Student: What is the target, and where does the binder sit?

Tutor: It is S-adenosylmethionine decarboxylase from Candidatus Saccharibacteria, possibly just one domain. The binder, an antibody Fv, sits against helices and adjoining loops. Every structure and binding outcome here is computed rather than measured.

Student: The target sequence is: MQMEQVQALIFTIRQADTTRLDDLAYAEKTVHTLAELAGLHALESVSHQFSPQGVSVSLLLAESHATIHTWPESRGAYLSIATCRPLSEDTIETLRQAIADAFYTNTITIESAIL

The starting design is: VH: QVQLQQSGPGLVKPSGTLSLTCAVSGASIELHSFLSWVRQSPGRGLEWIGGIYLSGIANYSPSLKSRVTMSVDQPKNQFSLHLTSVTAADTAVYYCARREQLRIYWGQGTLVTVSS VL: DIQLTQSPSSLSVSVGDRVTITCRASQAIDNKLAWYQQKPGKAPKLLLYAADNLESGVPSRFSGSGSGTDFTLTISSLQPEDFATYYCQHGTGRAFFGGGTKVEIK

How are the residues labelled?

Tutor: H: marks the binder's heavy chain and L: its light chain; target residues have no prefix. Numbering is sequential along each chain, not by an antibody scheme. Each mutant is compared with the parent, the best design so far.

Student: H:Leu102, in CDR-H3, has no lasting target contact. Suppose H:L102Y is introduced. What happens to binding?

Tutor: It likely improves, and this mutant becomes the parent. H:Tyr102 rests against Glu93, while neighbouring H:Gln101 gains hydrogen bonds to Thr94 and the Asp90 backbone. The longer aromatic side chain probably reaches the helix and helps settle the loop there.

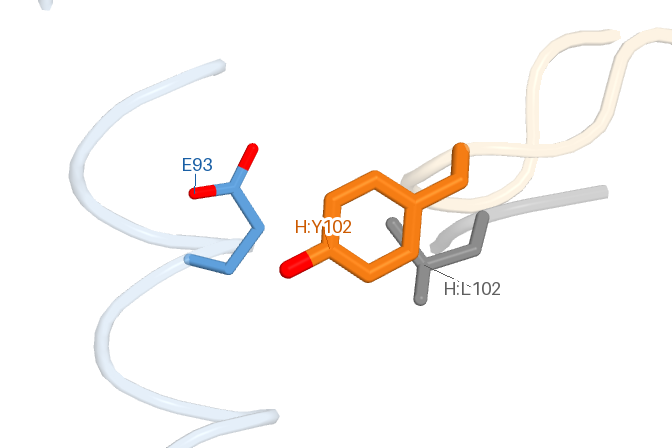
H:L102Y beside Glu93, with the old binder overlaid on the new pose, the old side chain gray, the new orange and target residues blue. In every panel, a dashed line is a polar contact in that particular model; the text follows the consensus of the predictions, so the two can differ.

Student: H:Tyr53, in CDR-H2, lies against Asp101 and hydrogen-bonds to it. Any binding penalty from H:Y53A?

Tutor: Yes, a large predicted penalty. The binder can no longer be placed reliably. Alanine has neither the ring nor the hydroxyl, which suggests that this tyrosine anchors the interface.

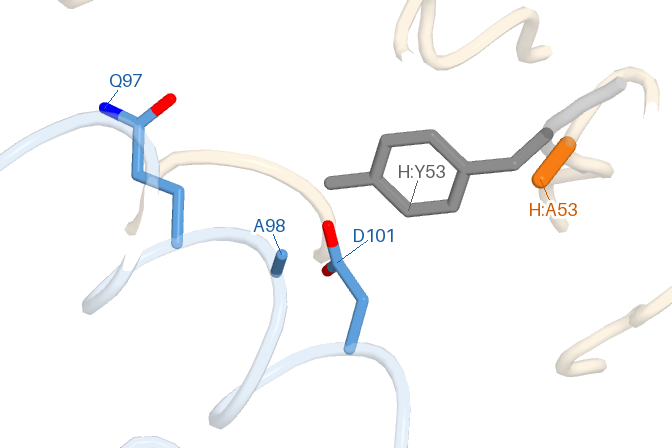
H:Y53A overlaid on the parent's pose, with Gln97, Ala98 and Asp101.

Student: Besides H:Tyr53 bonding to Asp101, H:Gly56 grazes Lys29, and L:Lys32 touches the similarly charged Arg96. Do H:Y53S, H:G56W and L:K32E make a better binder?

Tutor: No, a far worse one is predicted, with no dependable pose. Losing the tyrosine could explain that, so any benefit of placing glutamate near Arg96 remains unknown.

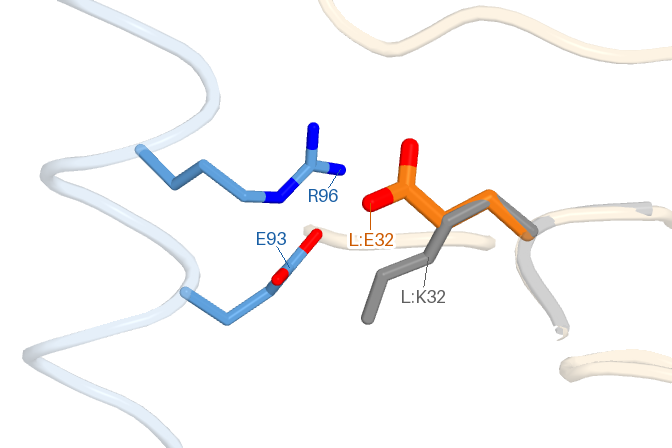
L:K32E overlaid on the parent's pose, with Glu93 and Arg96.

Student: H:His32 brushes Leu37 and Thr94, H:Gln101 bonds to Asp90, Thr94 and Gln97, and L:Lys32 meets Arg96. True or false: H:H32S, H:Q101R and L:K32R would cost some binding.

Tutor: False; predicted binding improves, making this the parent. H:Arg101 lies along Asp90, Glu93 and Thr94, keeping the Thr94 and Gln97 bonds, while the other two positions keep their contacts. A long, positive side chain plausibly suits that acidic patch, though no single change can take the credit.

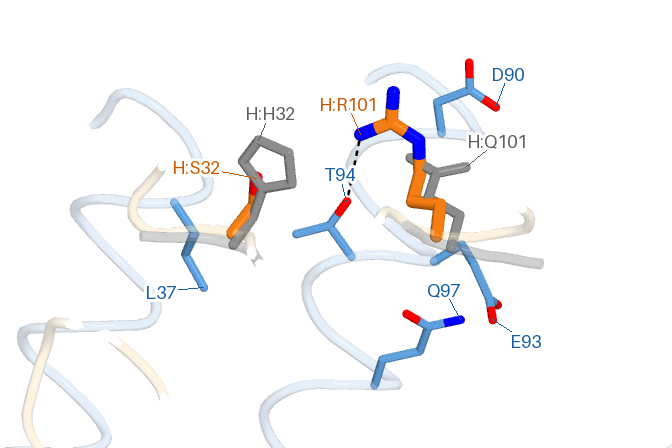
H:Q101R and H:H32S, with Leu37, Asp90, Glu93, Thr94 and Gln97.

Student: H:Leu31 rests on Glu36 and Leu37, H:Tyr102 on Glu93, and L:Arg94 on Tyr104. Do H:L31Q, H:Y102E and L:R94K favour binding or disfavour it?

Tutor: They strongly disfavour it in the predictions. H:Gln31 loses Leu37, H:Glu102 hardly reaches Glu93, and L:Lys94 still meets Tyr104. Lost hydrophobic contact and repulsion between the glutamates may both contribute.

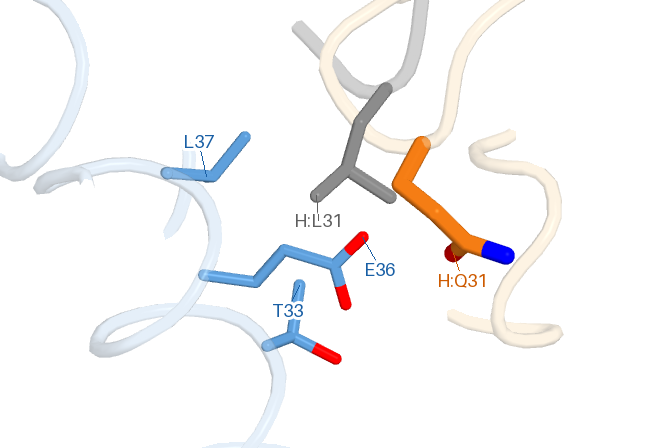
H:L31Q, with Thr33, Glu36 and Leu37.

Student: L:Arg32, in CDR-L1, presses against Arg96, positive beside positive. Should L:R32Q be considered a downgrade?

Tutor: No, a predicted upgrade, and the new parent. L:Gln32 leaves Arg96 and hydrogen-bonds to the Asn106 backbone. In this parent, trading charge repulsion for a neutral polar contact seems to help.

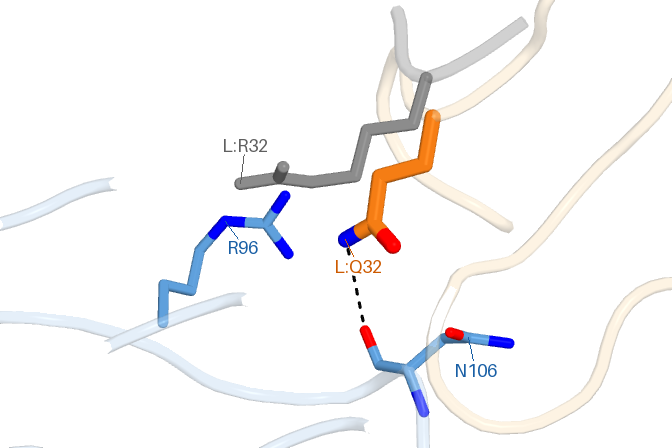
L:R32Q, with Arg96 and Asn106.

Student: H:Arg99 bonds to Gln97 and forms a salt bridge with Asp101. The L:Gly93 backbone bonds to Asp101 and Asn106, and L:Phe96 grazes Asn106. Suppose H:R99K, L:G93D and L:F96M are introduced. What happens?

Tutor: Binding probably weakens. The pose shifts, H:Lys99 and L:Met96 make no consistent contact, and L:Asp93 only brushes Gln97. New interactions, including a salt bridge from H:Lys65 to Asp17, do not compensate. Lysine may be unable to reproduce arginine's branched bonding, and aspartate may be unwelcome near Asp101.

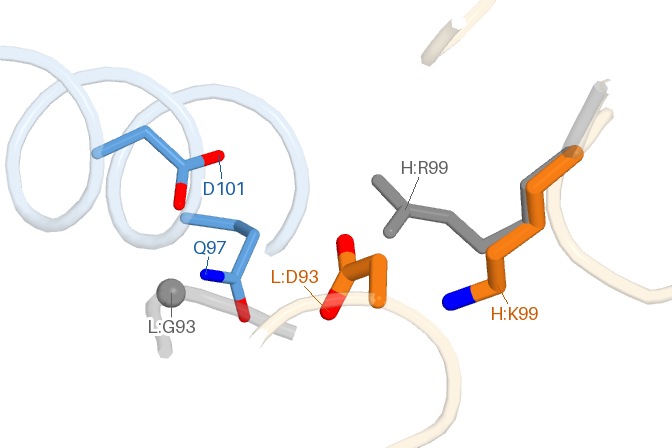
L:G93D and H:R99K, with Gln97 and Asp101, the old binder overlaid on the new pose.

Student: H:Phe34 touches Asp101, H:Tyr53 holds Ala98 and Asp101, and L:His90 hydrogen-bonds to Asn106. Any penalty from H:F34Y, H:Y53N and L:H90D?

Tutor: Yes, a heavy one is predicted, and no trustworthy pose emerges. Removing the H:Tyr53 ring is again a likely cause, though the other changes may add to it.

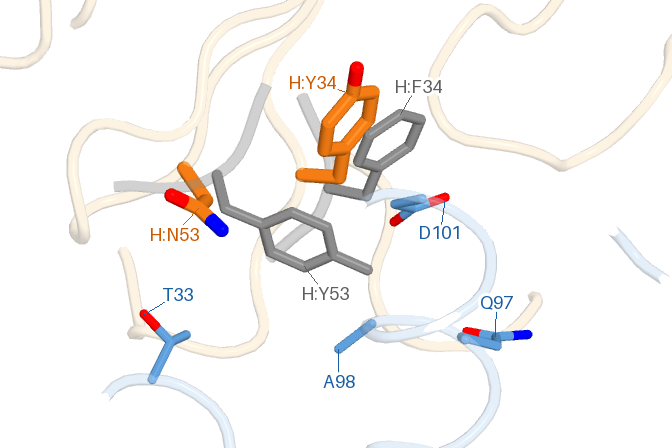
H:Y53N and H:F34Y, with Thr33, Gln97, Ala98 and Asp101.

Student: H:Leu54 and H:Ile104 have no stable target contacts, while L:Gln32 bonds to the Asn106 backbone. Do H:L54S, H:I104S and L:Q32R make a better binder?

Tutor: Yes, by prediction they do, and all three carry forward. Neither serine engages the target. L:Arg32 returns beside Arg96, now with a salt bridge to Glu93, and L:Thr92 gains a bond to Asn106. Since glutamine beats arginine in the earlier setting, the preference may depend on context, or the serines may supply the gain indirectly.

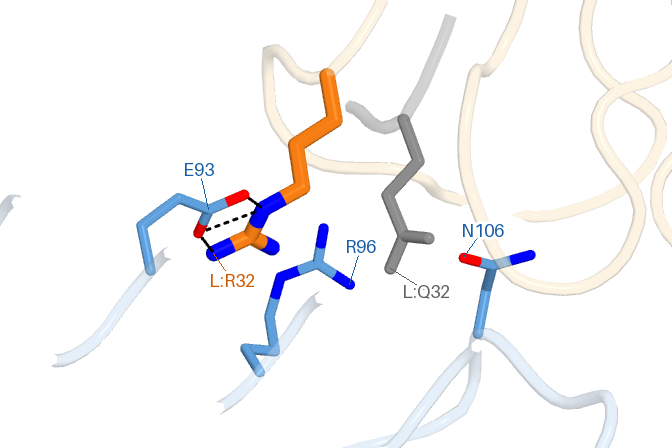
L:Q32R, with Glu93, Arg96 and Asn106.

Student: H:Tyr53 bonds to Asp101, H:Arg101 spans Asp90, Glu93 and Thr94, and L:His90 bonds to Asn106. True or false: H:Y53Q, H:R101S and L:H90R would cost binding.

Tutor: True, the computed loss is large, and the binder's placement becomes uncertain. Three contact regions are disturbed together, although losing the tyrosine might be enough.

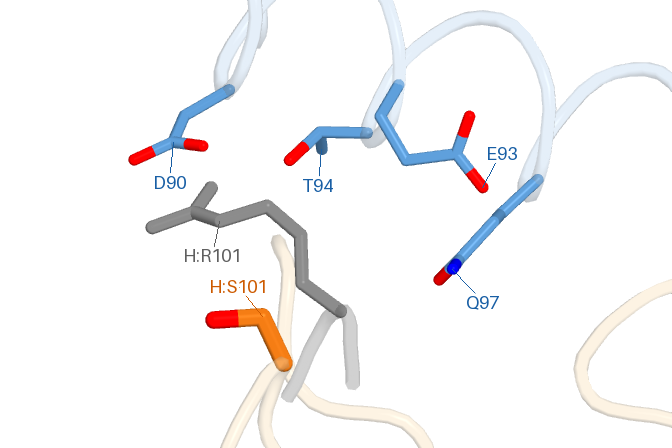
H:R101S overlaid on the parent's pose, with Asp90, Glu93, Thr94 and Gln97.

Student: H:Tyr60 skims Tyr104, L:His90 bonds to Asn106, and the L:Gly93 backbone bonds to Asp101. Do H:Y60W, L:H90K and L:G93E favour binding or disfavour it?

Tutor: They are predicted to disfavour it. H:Trp60 stays peripheral, L:Lys90 lets go of Asn106, and L:Glu93 meets Thr105 instead of Asp101. The lost CDR-L3 hydrogen bonds probably matter; glycine may allow a close approach that a larger, acidic residue prevents.

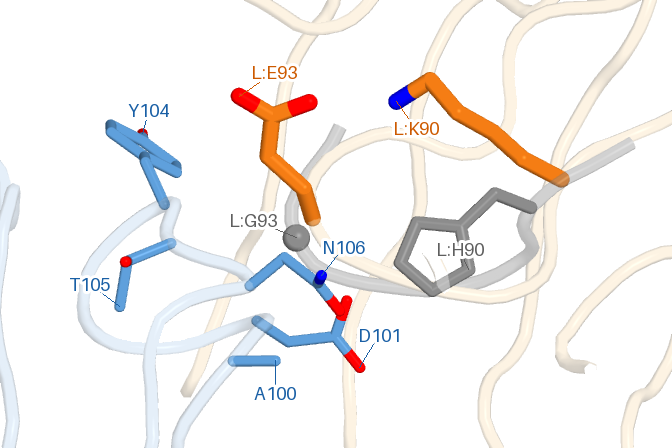
L:G93E and L:H90K, with Ala100, Asp101, Tyr104, Thr105 and Asn106.

Student: H:Arg101 covers the acidic patch, H:Tyr102 touches Glu93, and L:Thr92 meets Gln97 and bonds to Asn106. Is the mutant with H:R101P, H:Y102L and L:T92F a downgrade?

Tutor: Yes, a steep predicted downgrade. Both altered CDR-H3 residues disengage, H:Arg99 loses Gln97, and L:Phe92 keeps only Gln97. Proline lacks a backbone NH and phenylalanine lacks threonine's hydroxyl, so lost hydrogen bonding is a plausible contributor.

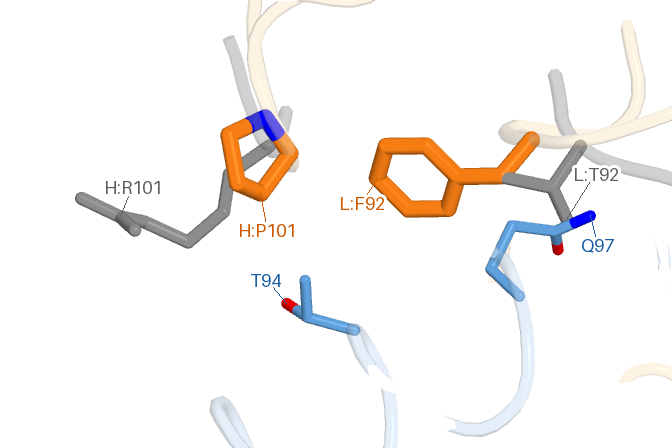
L:T92F and H:R101P, with Thr94 and Gln97, the old binder overlaid on the new pose.

Student: H:Ile57, in CDR-H2, nestles against Tyr26, Thr33 and Ala102. Suppose H:I57L is introduced alone. What happens to binding?

Tutor: It probably weakens a great deal. H:Leu57 touches Tyr26, Lys29, Thr30 and Thr33 but loses Ala102. H:Leu31 also leaves Thr33 and Leu37, and H:Ala58 loses its backbone bond to Arg20. Moving the side chain's branch point apparently disturbs the surrounding fit, even at equal size.

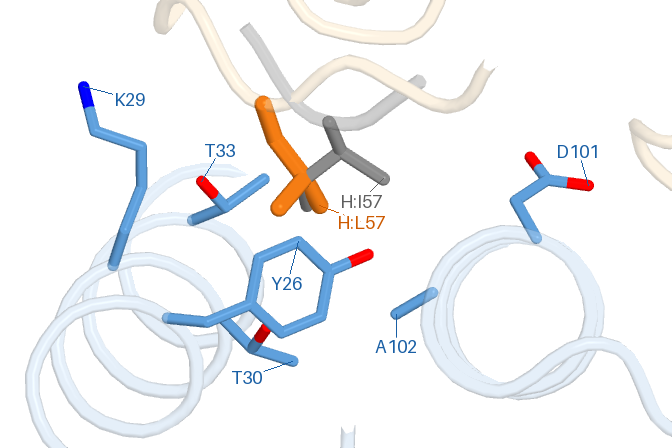
H:I57L, with Tyr26, Lys29, Thr30, Thr33, Asp101 and Ala102.

Student: H:Tyr53 holds Ala98 and Asp101, H:Ser55 bonds to Thr33, and H:Ile57 meets Tyr26, Thr33 and Ala102. Any penalty from H:Y53W, H:S55Y and H:I57L?

Tutor: Yes, a large one is expected. H:Trp53 lies on Thr94, Gln97 and Ala98 without bonding to Asp101. H:Tyr55 touches Thr33 and Leu37 without the serine's bond, and H:Leu57 keeps Tyr26 and Ala102. Bulk seems a poor substitute for those bonds, but H:I57L is already damaging alone.

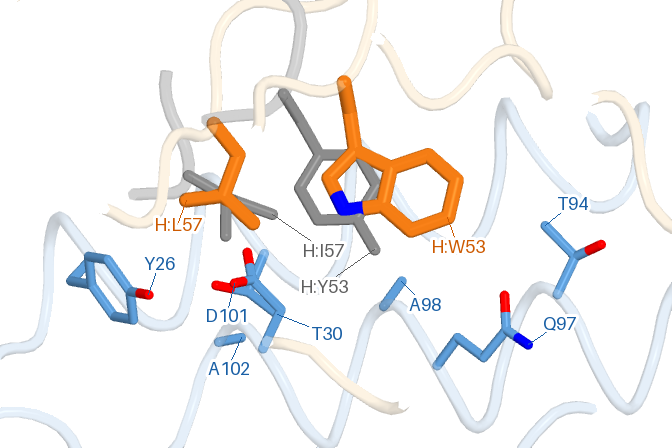
H:I57L and H:Y53W, with Tyr26, Thr30, Thr94, Gln97, Ala98, Asp101 and Ala102.

Student: H:Gly56 only grazes Lys29. Does H:G56H make a better binder?

Tutor: No, a much worse one in the predictions. Histidine also just grazes Lys29, so the contacts do not explain it. Perhaps the loop needs a backbone shape that glycine adopts more easily.

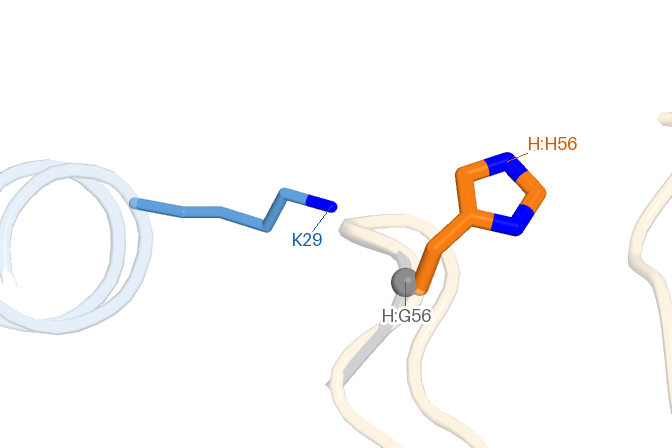
H:G56H beside Lys29.

Student: H:Leu31 rests on Thr33, Glu36 and Leu37, H:Arg101 on the acidic patch, and L:Arg94 on Tyr104. True or false: H:L31W, H:R101N and L:R94N would cost binding.

Tutor: True, modelled binding falls sharply. H:Trp31 retains only Glu36, and H:Asn101 only its backbone bond to Gln97, although L:Asn94 adds a bond to Tyr104. Tryptophan may be too bulky for its spot, and asparagine too short to span the patch.

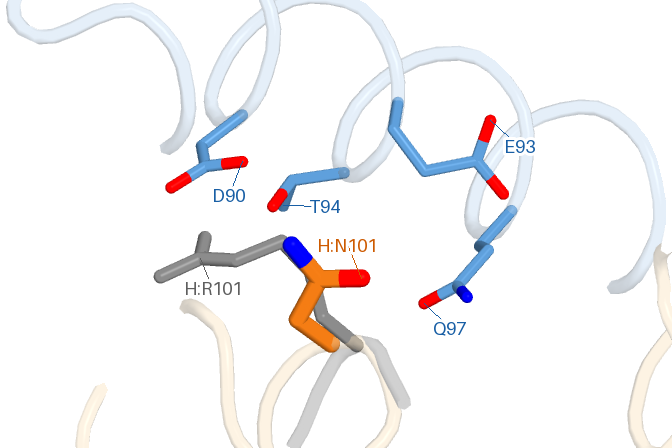
H:R101N, with Asp90, Glu93, Thr94 and Gln97.

Student: H:Leu31 and H:Arg101 have those same contacts, and L:Thr92 bonds to Asn106. Do H:L31P, H:R101Q and L:T92F favour binding or disfavour it?

Tutor: They are predicted to disfavour it greatly. H:Pro31 keeps only Glu36, L:Phe92 loses the side-chain bond to Asn106, and H:Arg99 loses Gln97, as in the other mutant carrying L:T92F. H:Gln101 bonds to Thr94 and the Asp90 backbone but lacks the positive charge. These losses probably add up.

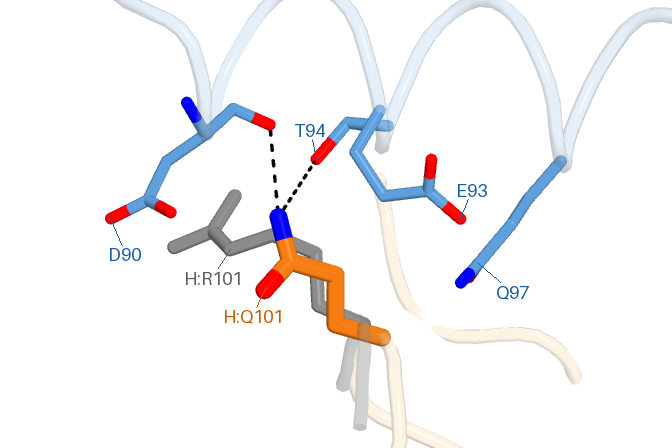
H:R101Q, with Asp90, Glu93, Thr94 and Gln97.

Student: Which design is best overall?

Tutor: The parent carrying H:H32S, H:L54S, H:Q101R, H:L102Y, H:I104S and L:K32R. It is predicted to bind far better than the start, with a confidently modelled interface.

Its sequence is: VH: QVQLQQSGPGLVKPSGTLSLTCAVSGASIELSSFLSWVRQSPGRGLEWIGGIYSSGIANYSPSLKSRVTMSVDQPKNQFSLHLTSVTAADTAVYYCARRERYRSYWGQGTLVTVSS VL: DIQLTQSPSSLSVSVGDRVTITCRASQAIDNRLAWYQQKPGKAPKLLLYAADNLESGVPSRFSGSGSGTDFTLTISSLQPEDFATYYCQHGTGRAFFGGGTKVEIK

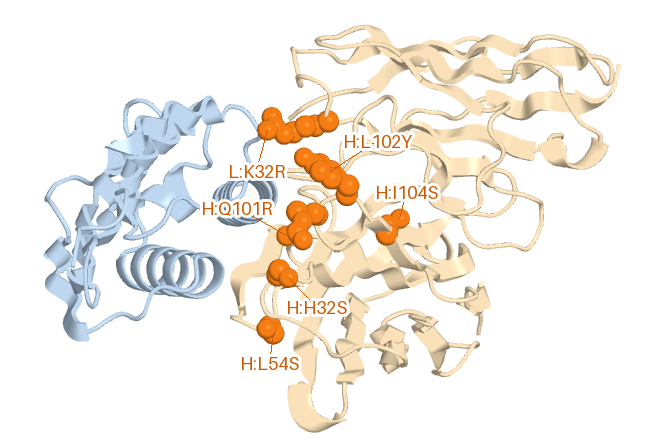
The final complex, with the target pale blue, the binder pale orange and side chains that differ from the start as orange spheres.

Student: What does this target want from a binder?

Tutor: The predictions favour surrounding Asp101 with the ring and hydroxyl of H:Tyr53, the ring of H:Phe34, the charge of H:Arg99 and the backbone of L:Gly93. Along Asp90, Glu93 and Thr94, they favour long, positive H:Arg101 beside aromatic H:Tyr102. Around Thr33 they prefer precisely shaped aliphatic residues, H:Leu31 and H:Ile57, with small, polar H:Ser55. At Asn106 they prefer hydrogen-bonding L:His90 and L:Thr92, while the choice between L:Arg32 and glutamine remains unsettled.

The clearest things to avoid, each shown by a lone change, are stripping the H:Tyr53 ring, swapping H:Ile57 for leucine and giving H:Gly56 a bulky side chain. Combined changes also argue, less directly, against acidic replacements for H:Tyr102 or L:Gly93, proline at contact positions, and trading hydrogen bonds for bulk.